# Substitutions in a minibinder against *Drosophila* Diedel

The target was the protein Diedel from *Drosophila melanogaster*.

Target sequence: ECCTSRELVEFKMDRGDCEAVRAIENYPNGCEVTICADGVAQLGAYCGQGSCNIFGCNCDGGCLSGDWSQEFVRRNQQYGIQIIKVTRLPF

Starting minibinder: SKRERLKEFIERYLEFLLKRAEETFNLILDIIDKAMKKGGKKSLEKLLRKIAKKLEEHRRMVREMFKQFKEEVEKILRE

Structure prediction before any mutation:
Amino acid sequence: ECCTSRELVEFKMDRGDCEAVRAIENYPNGCEVTICADGVAQLGAYCGQGSCNIFGCNCDGGCLSGDWSQEFVRRNQQYGIQIIKVTRLPF
Amino acid sequence: SKRERLKEFIERYLEFLLKRAEETFNLILDIIDKAMKKGGKKSLEKLLRKIAKKLEEHRRMVREMFKQFKEEVEKILRE
């Protein structure tokens, strides 16, 4: 119904830097990124496939879908992602 | 009435903005907590840069929400 949930993923990379996956550095030798369920770094305010209303609901095409941090790891196997912590952010 | 709908919408928008600001505040506190728990002398400059990145992300989000706010107000005013 609403596509406001997102995940904060804290991780390490064997190869590349944090910006290769649109992440920022955290202390030390780690990265963090906020993703939608499709495992891709969140670029807009909500995780809808299309436009949502101002509160992140009634999104065109529904919400982006997938297995969140596991999808993030799968999509970025070339960088050797090792998850440290995953935090679900409800909005 | 248009006035009542606009008032209700503005109240909901402000409450939603405050909730998002609280979330950003908590994320920044977490960055500070992590820096303090690791001990030793870490660069204050690195800590400030991480905080600035979170604030910039928040600013971009609010700007996007404000664009949507303007569109919704225009719809209400058009009838």

All structures and effects on binding described here were inferred by computation, and none was observed experimentally.

## 1. E64V

The substitution E64V, in the binder's second helix, left predicted affinity as poor as before. Neither the starting design nor this variant could be placed reliably on Diedel, so there were no contacts by which to judge the exchange of an acid for a hydrophobic side chain. The starting sequence remained the working design.

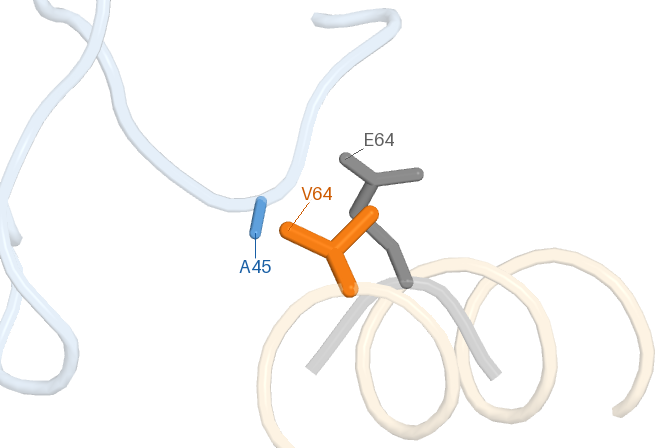
E64V near target Ala45, with the old side chain in gray, the new one in orange and the target in blue. The close-ups each come from a single predicted structure, whose polar contacts are dashed; the text goes by what most predictions agree on, which may be fewer bonds.

## 2. S43E+K50H

Predicted affinity was far higher with S43E+K50H, which became the working design. The binder now adopted a defined position, with Glu43 of helix 2 touching and hydrogen-bonding to target Tyr27. Binder His50 lay against target Asn26, Tyr27 and Glu32, forming hydrogen bonds to Asn26, Glu32 and the Tyr27 backbone. These polar contacts probably anchored the helix, although the share of each substitution was not isolated.

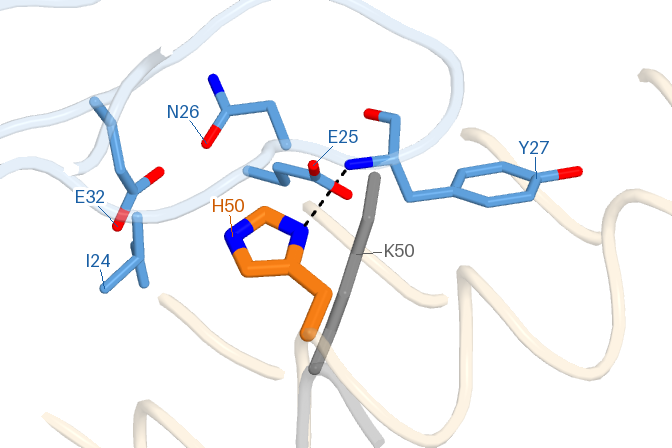
K50H with target Ile24, Glu25, Asn26, Tyr27 and Glu32.

## 3. H50N+K54Y

H50N+K54Y was expected to hurt binding severely and was set aside. Binder Asn50 gave up the histidine's contacts for target Ile24 and the Glu25 backbone. Binder Tyr54 also touched Ile24, but offered target Glu32 only a hydrogen bond where lysine had made a salt bridge. Losing the ring, the complementary charge or both may have loosened helix 2.

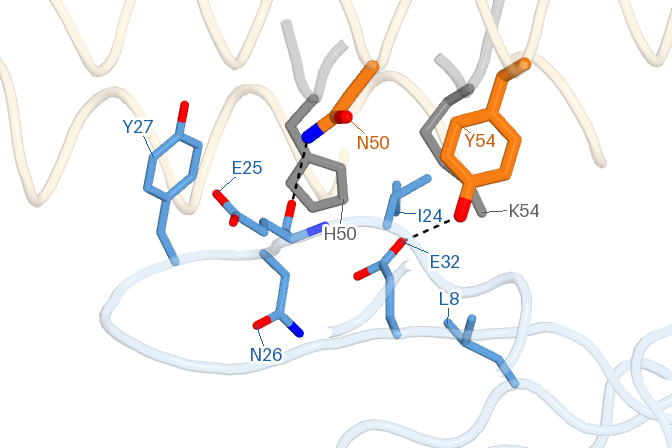
H50N+K54Y with target Leu8, Glu32 and the segment from Ile24 to Tyr27.

## 4. D30E+L47A

The variant D30E+L47A had higher predicted affinity and was carried forward. In helix 1, Glu30 just reached target Lys85, whereas the shorter aspartate had no consistent partner. In helix 2, Ala47 retained the leucine's contact with target Tyr27, which binder Lys46 now also met. A smaller side chain may have let the tyrosine settle against the helix, though the longer acid could also have contributed.

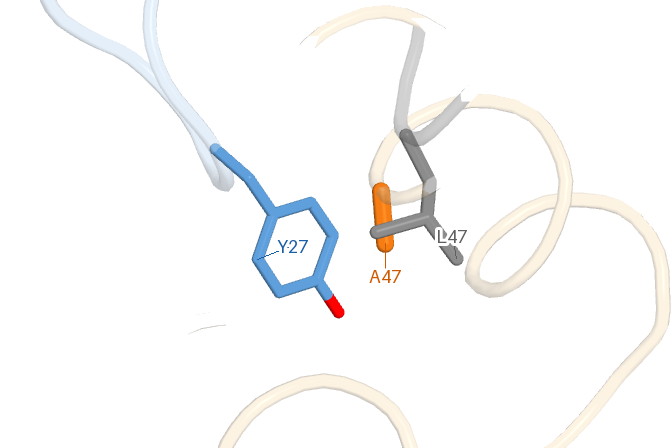
L47A beside target Tyr27.

## 5. E57Q+M61F

E57Q+M61F, both in helix 2, was expected to help and entered the working design. Binder Gln57 grazed target Ile24 as glutamate had, and Phe61 took over the methionine's place against target Ala45. A few helix 1 contacts disappeared, so the contacts did not explain the gain. A more rigid hydrophobic side chain or the removal of a negative charge might have been responsible.

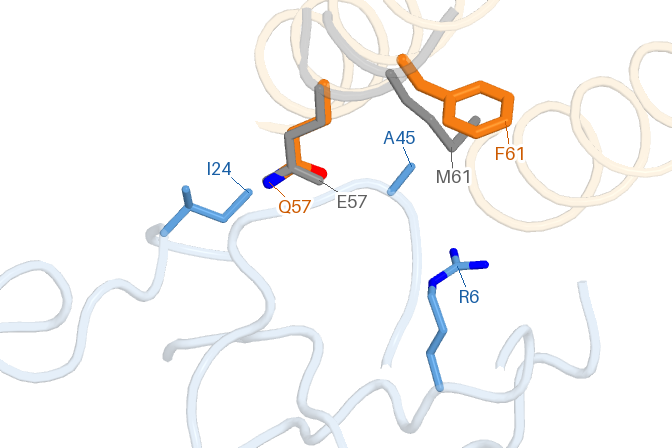
E57Q+M61F with target Arg6, Ile24 and Ala45.

## 6. R12W

With R12W alone, predicted affinity was far lower, and arginine was retained. Either side chain at this helix 1 position rested against target Phe55. However, binder Tyr13 and Phe16 parted from target Ile54 and Phe55 respectively, and binder Lys34 lost its salt bridge to target Glu10. The bulky indole appeared to disturb the seating of the helix.

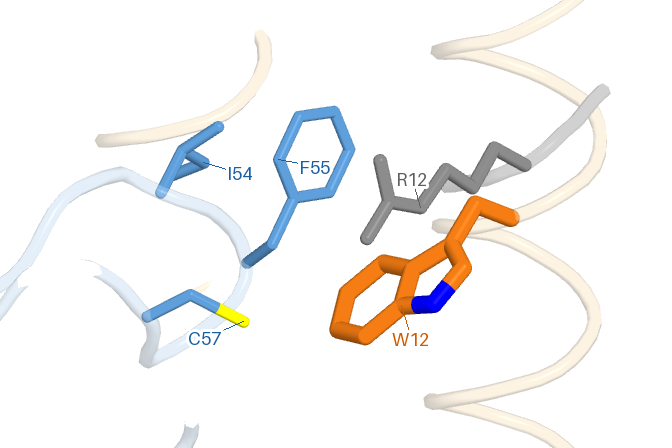
R12W beside target Ile54, Phe55 and Cys57.

## 7. R20Y+Q68M

R20Y+Q68M lowered predicted affinity and was not kept. In helix 1, Arg20 had hydrogen-bonded to the backbone of target Phe91, despite lying near the similarly charged target Arg6. Tyrosine still touched Phe91 but lacked that bond, while Met68 in helix 2 preserved the glutamine's contact with target Ile54. The missing hydrogen bond was a plausible cause, as was the separation of binder Leu27 from target Leu8.

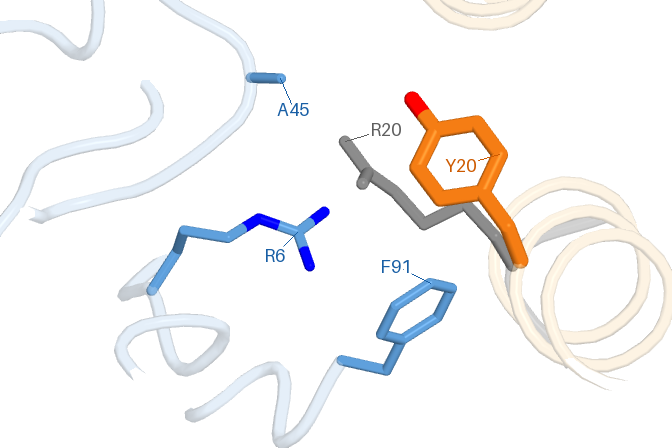
R20Y with target Arg6, Ala45 and Phe91.

## 8. A47I+M65F

Predicted affinity was essentially unchanged by A47I+M65F, so the working design stood. On helix 2, Ile47 stayed against target Tyr27, and Phe65 reached target Phe55 as well as Ile54, the methionine's partner. Contacts made by binder Tyr13, Leu27 and Ile31 were lost, suggesting that extra bulk on one helix came at the expense of the other.

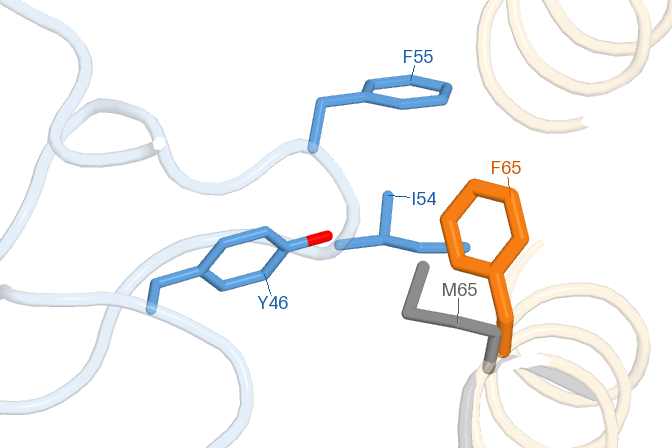
M65F beside target Tyr46, Ile54 and Phe55.

## 9. K38V+H50Y

The pair K38V+H50Y gave far lower predicted affinity and was discarded. Val38 in helix 1 lost the lysine's marginal contact with target Tyr27. Binder Tyr50 kept the histidine's neighbours and its bond to target Glu32, but not the bond to the Tyr27 backbone. Together with the asparagine variant, this suggested a site matched to histidine's size and bonding geometry, although neither replacement was tested alone.

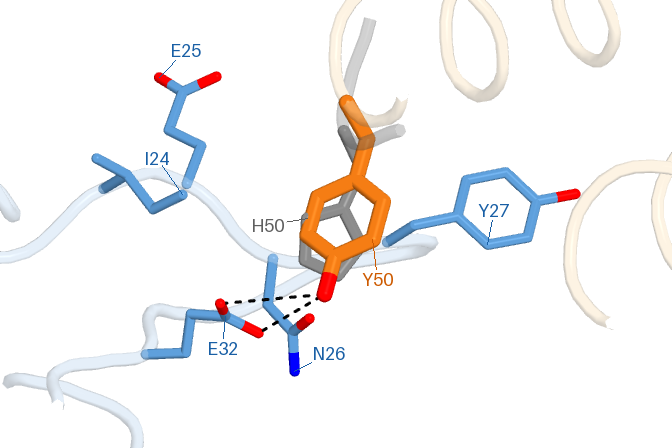
H50Y among target Ile24, Glu25, Asn26, Tyr27 and Glu32.

## 10. E23L+K38W

E23L+K38W, both in helix 1, was expected to hurt and was not adopted. Binder Leu23 still met target Leu89, but surrendered the glutamate's salt bridge to target Arg6 without finding a new partner. Binder Trp38 only brushed target Tyr27, as lysine had, and binder Glu43 lost its hydrogen bond to that residue. Either uncompensated loss could have mattered.

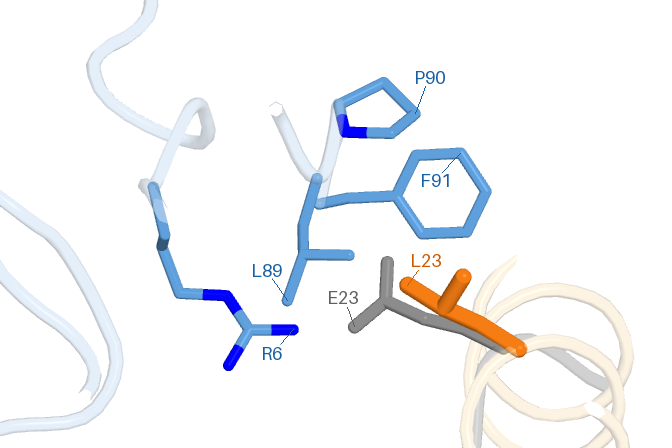
E23L with target Arg6, Leu89, Pro90 and Phe91.

## 11. E22K+A47L

For E22K+A47L, predicted affinity was probably lower, and the working design was left alone. Position 22 in helix 1 had no lasting target contact with either charge. The restored Leu47 touched target Tyr27, while binder Lys46 shifted from that ring to target Pro28. This reversed the shift in variant 4 and tentatively supported alanine over leucine.

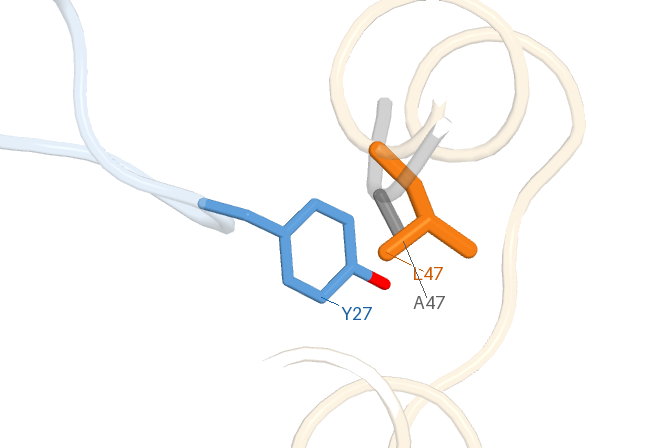
A47L beside target Tyr27.

## 12. K53W+Q68W

K53W+Q68W showed slightly lower predicted affinity and was dropped. On helix 2, Trp53 met target Ile24 as lysine had, while Trp68 extended beyond target Ile54 to Tyr46, Cys52 and Asn53. Losses on helix 1, including the salt bridge from binder Lys34 to target Glu10, may have offset this broader footprint.

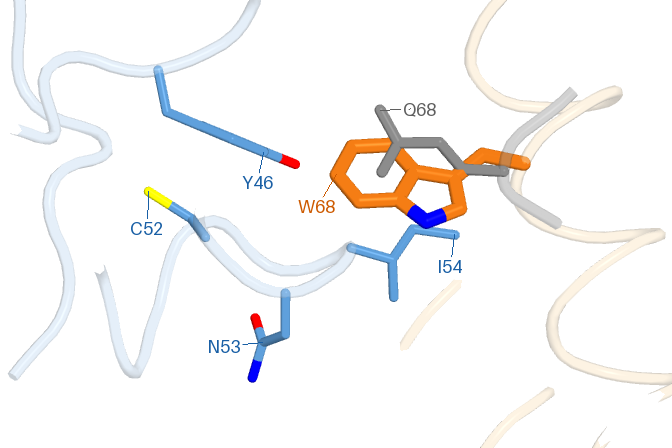
Q68W with target Tyr46, Cys52, Asn53 and Ile54.

## 13. R20Y+E43Y

Predicted affinity was much lower for R20Y+E43Y, and neither substitution was kept. Binder Tyr20 again lacked the bond to the target Phe91 backbone. Binder Tyr43 lay against target Tyr27 and Pro28 but did not reproduce the glutamate's hydrogen bond to Tyr27. Aromatic contact seemed a poor replacement for these polar links on the two helices.

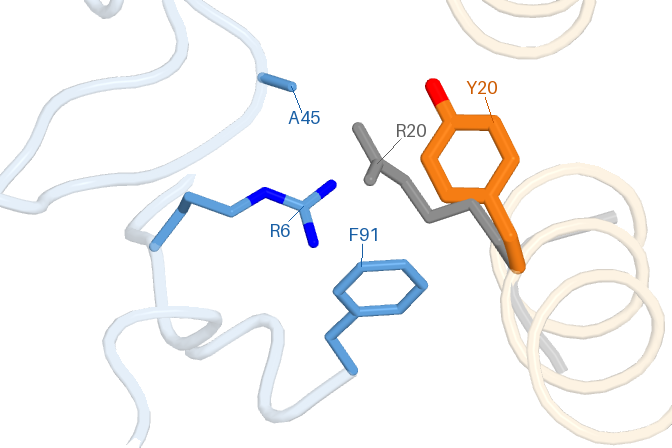
R20Y near target Arg6, Ala45 and Phe91.

## 14. R20Y+Q57L

R20Y+Q57L was expected to hurt binding, leaving the working design in place. Binder Leu57, like glutamine, scarcely reached target Ile24. With Tyr20, the bond to the target Phe91 backbone was again absent, as was the contact between binder Leu27 and target Leu8. Every variant containing R20Y had fared worse, which implicated that substitution without isolating it.

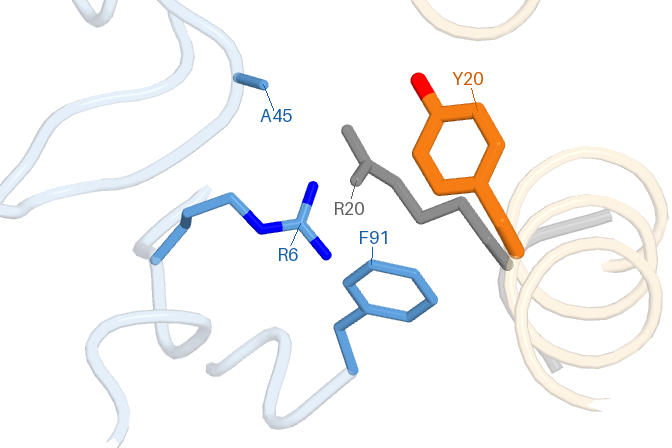
R20Y alongside target Arg6, Ala45 and Phe91.

## 15. Y13T+E43V

Y13T+E43V had lower predicted affinity and was not carried forward. In helix 1, Tyr13 had rested on target Ile54, whereas the shorter threonine only skimmed Ile54 and Phe55. Binder Val43 remained beside target Tyr27 but had no side-chain group able to hydrogen-bond to it. Reduced hydrophobic coverage and the lost bond were both credible explanations.

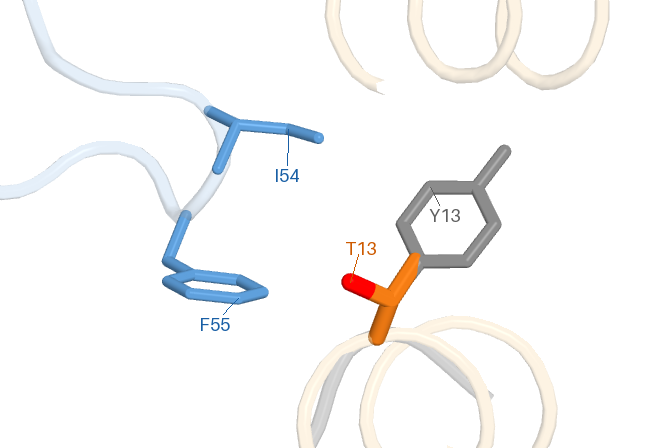
Y13T beside target Ile54 and Phe55.

## 16. R12E+I31F

The helix 1 pair R12E+I31F was expected to hurt greatly and was rejected. Binder Glu12 still touched target Phe55, and binder Phe31 still touched target Tyr27. However, Tyr27 lost contact with binder Lys34 and Ala47, along with its backbone bond to His50. The larger ring may have crowded this site, although the charge reversal at position 12 could also have been costly.

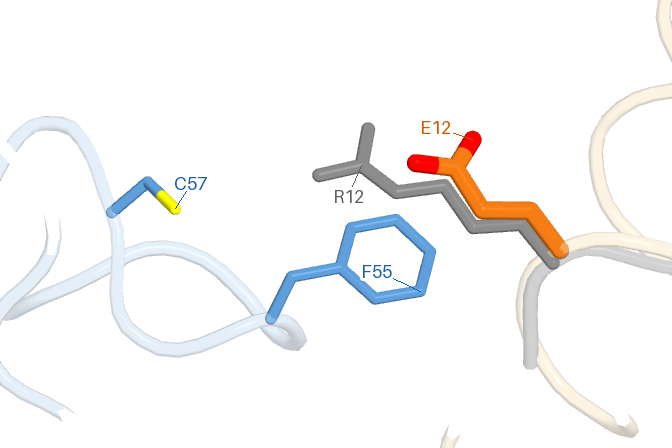
R12E beside target Phe55 and Cys57.

## 17. F16M+E43D

With F16M+E43D, predicted affinity was slightly higher, and this variant became the working design. Met16 in helix 1 kept the phenylalanine's contact with target Phe55 but not with Tyr46. Binder Asp43 preserved both the contact and the hydrogen bond with target Tyr27, suggesting that either acid could serve. No new contact accounted for the small gain.

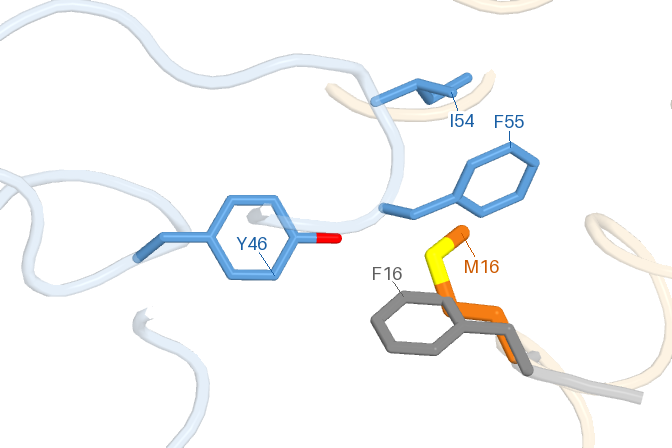
F16M with target Tyr46, Ile54 and Phe55.

## 18. E23I

On its own, E23I gave higher predicted affinity and was retained. Binder Ile23 forfeited the salt bridge to target Arg6 but covered target Pro90 and Phe91 as well as Leu89. Along helix 1, Arg20 regained contact with target Phe91, Leu27 reached target Leu89, and Glu30 formed a salt bridge with target Lys85. The β-branched side chain may have fitted this hydrophobic patch better than leucine, though leucine had been tested only alongside K38W.

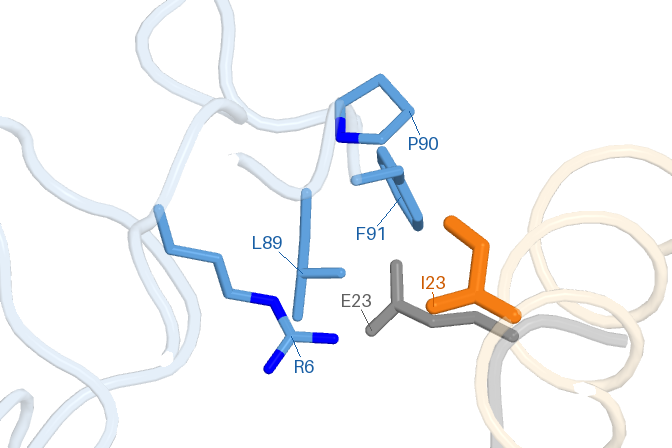
E23I with target Arg6, Leu89, Pro90 and Phe91.

## The final design and what the predictions favored

Variant 18 was the best overall, with a confidently modelled interface and far higher predicted affinity than the starting design, from which it differed by F16M+E23I+D30E+S43D+L47A+K50H+E57Q+M61F.

Final sequence: SKRERLKEFIERYLEMLLKRAEITFNLILEIIDKAMKKGGKKDLEKALRHIAKKLEQHRRFVREMFKQFKEEVEKILRE

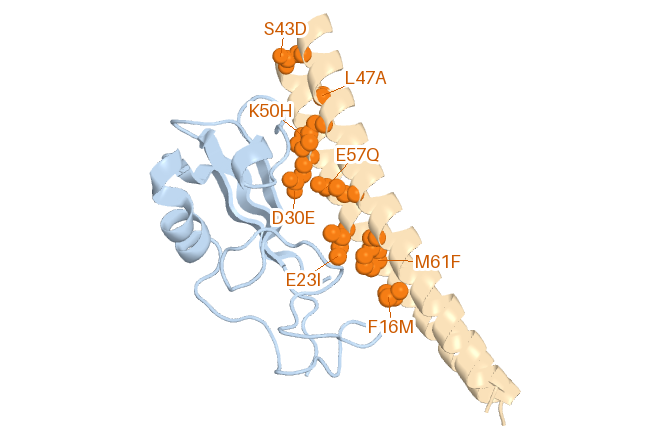
The final complex, with the target in pale blue, the binder in pale orange and side chains that differ from the start as orange spheres.

Around target Tyr27 and Glu32, the predictions favored a binder with histidine at 50, a hydrogen-bonding acid at 43 and lysine at 54. Alanine at 47 and isoleucine at 31 appeared to leave the tyrosine room to settle. At target Leu89 to Phe91, they favored isoleucine at binder position 23 and a backbone-bonding arginine at 20, while binder Glu30 and Lys34 complemented the charges of target Lys85 and Glu10. The hydrophobic loop bearing target Ile54 and Phe55 was best covered by binder Phe9, Arg12, Tyr13 and Met16, with binder Phe61 and Met65 meeting target Ala45 and Tyr46.

The clearest substitution to avoid was tryptophan at binder position 12. Paired substitutions also argued against replacing His50, placing tyrosine at 20, removing the acid at 43, shortening Tyr13 or enlarging Ile31. Overall, the predictions favored closely fitting side chains that preserved the hydrogen bonds to the target's loops, and seldom rewarded added aromatic bulk.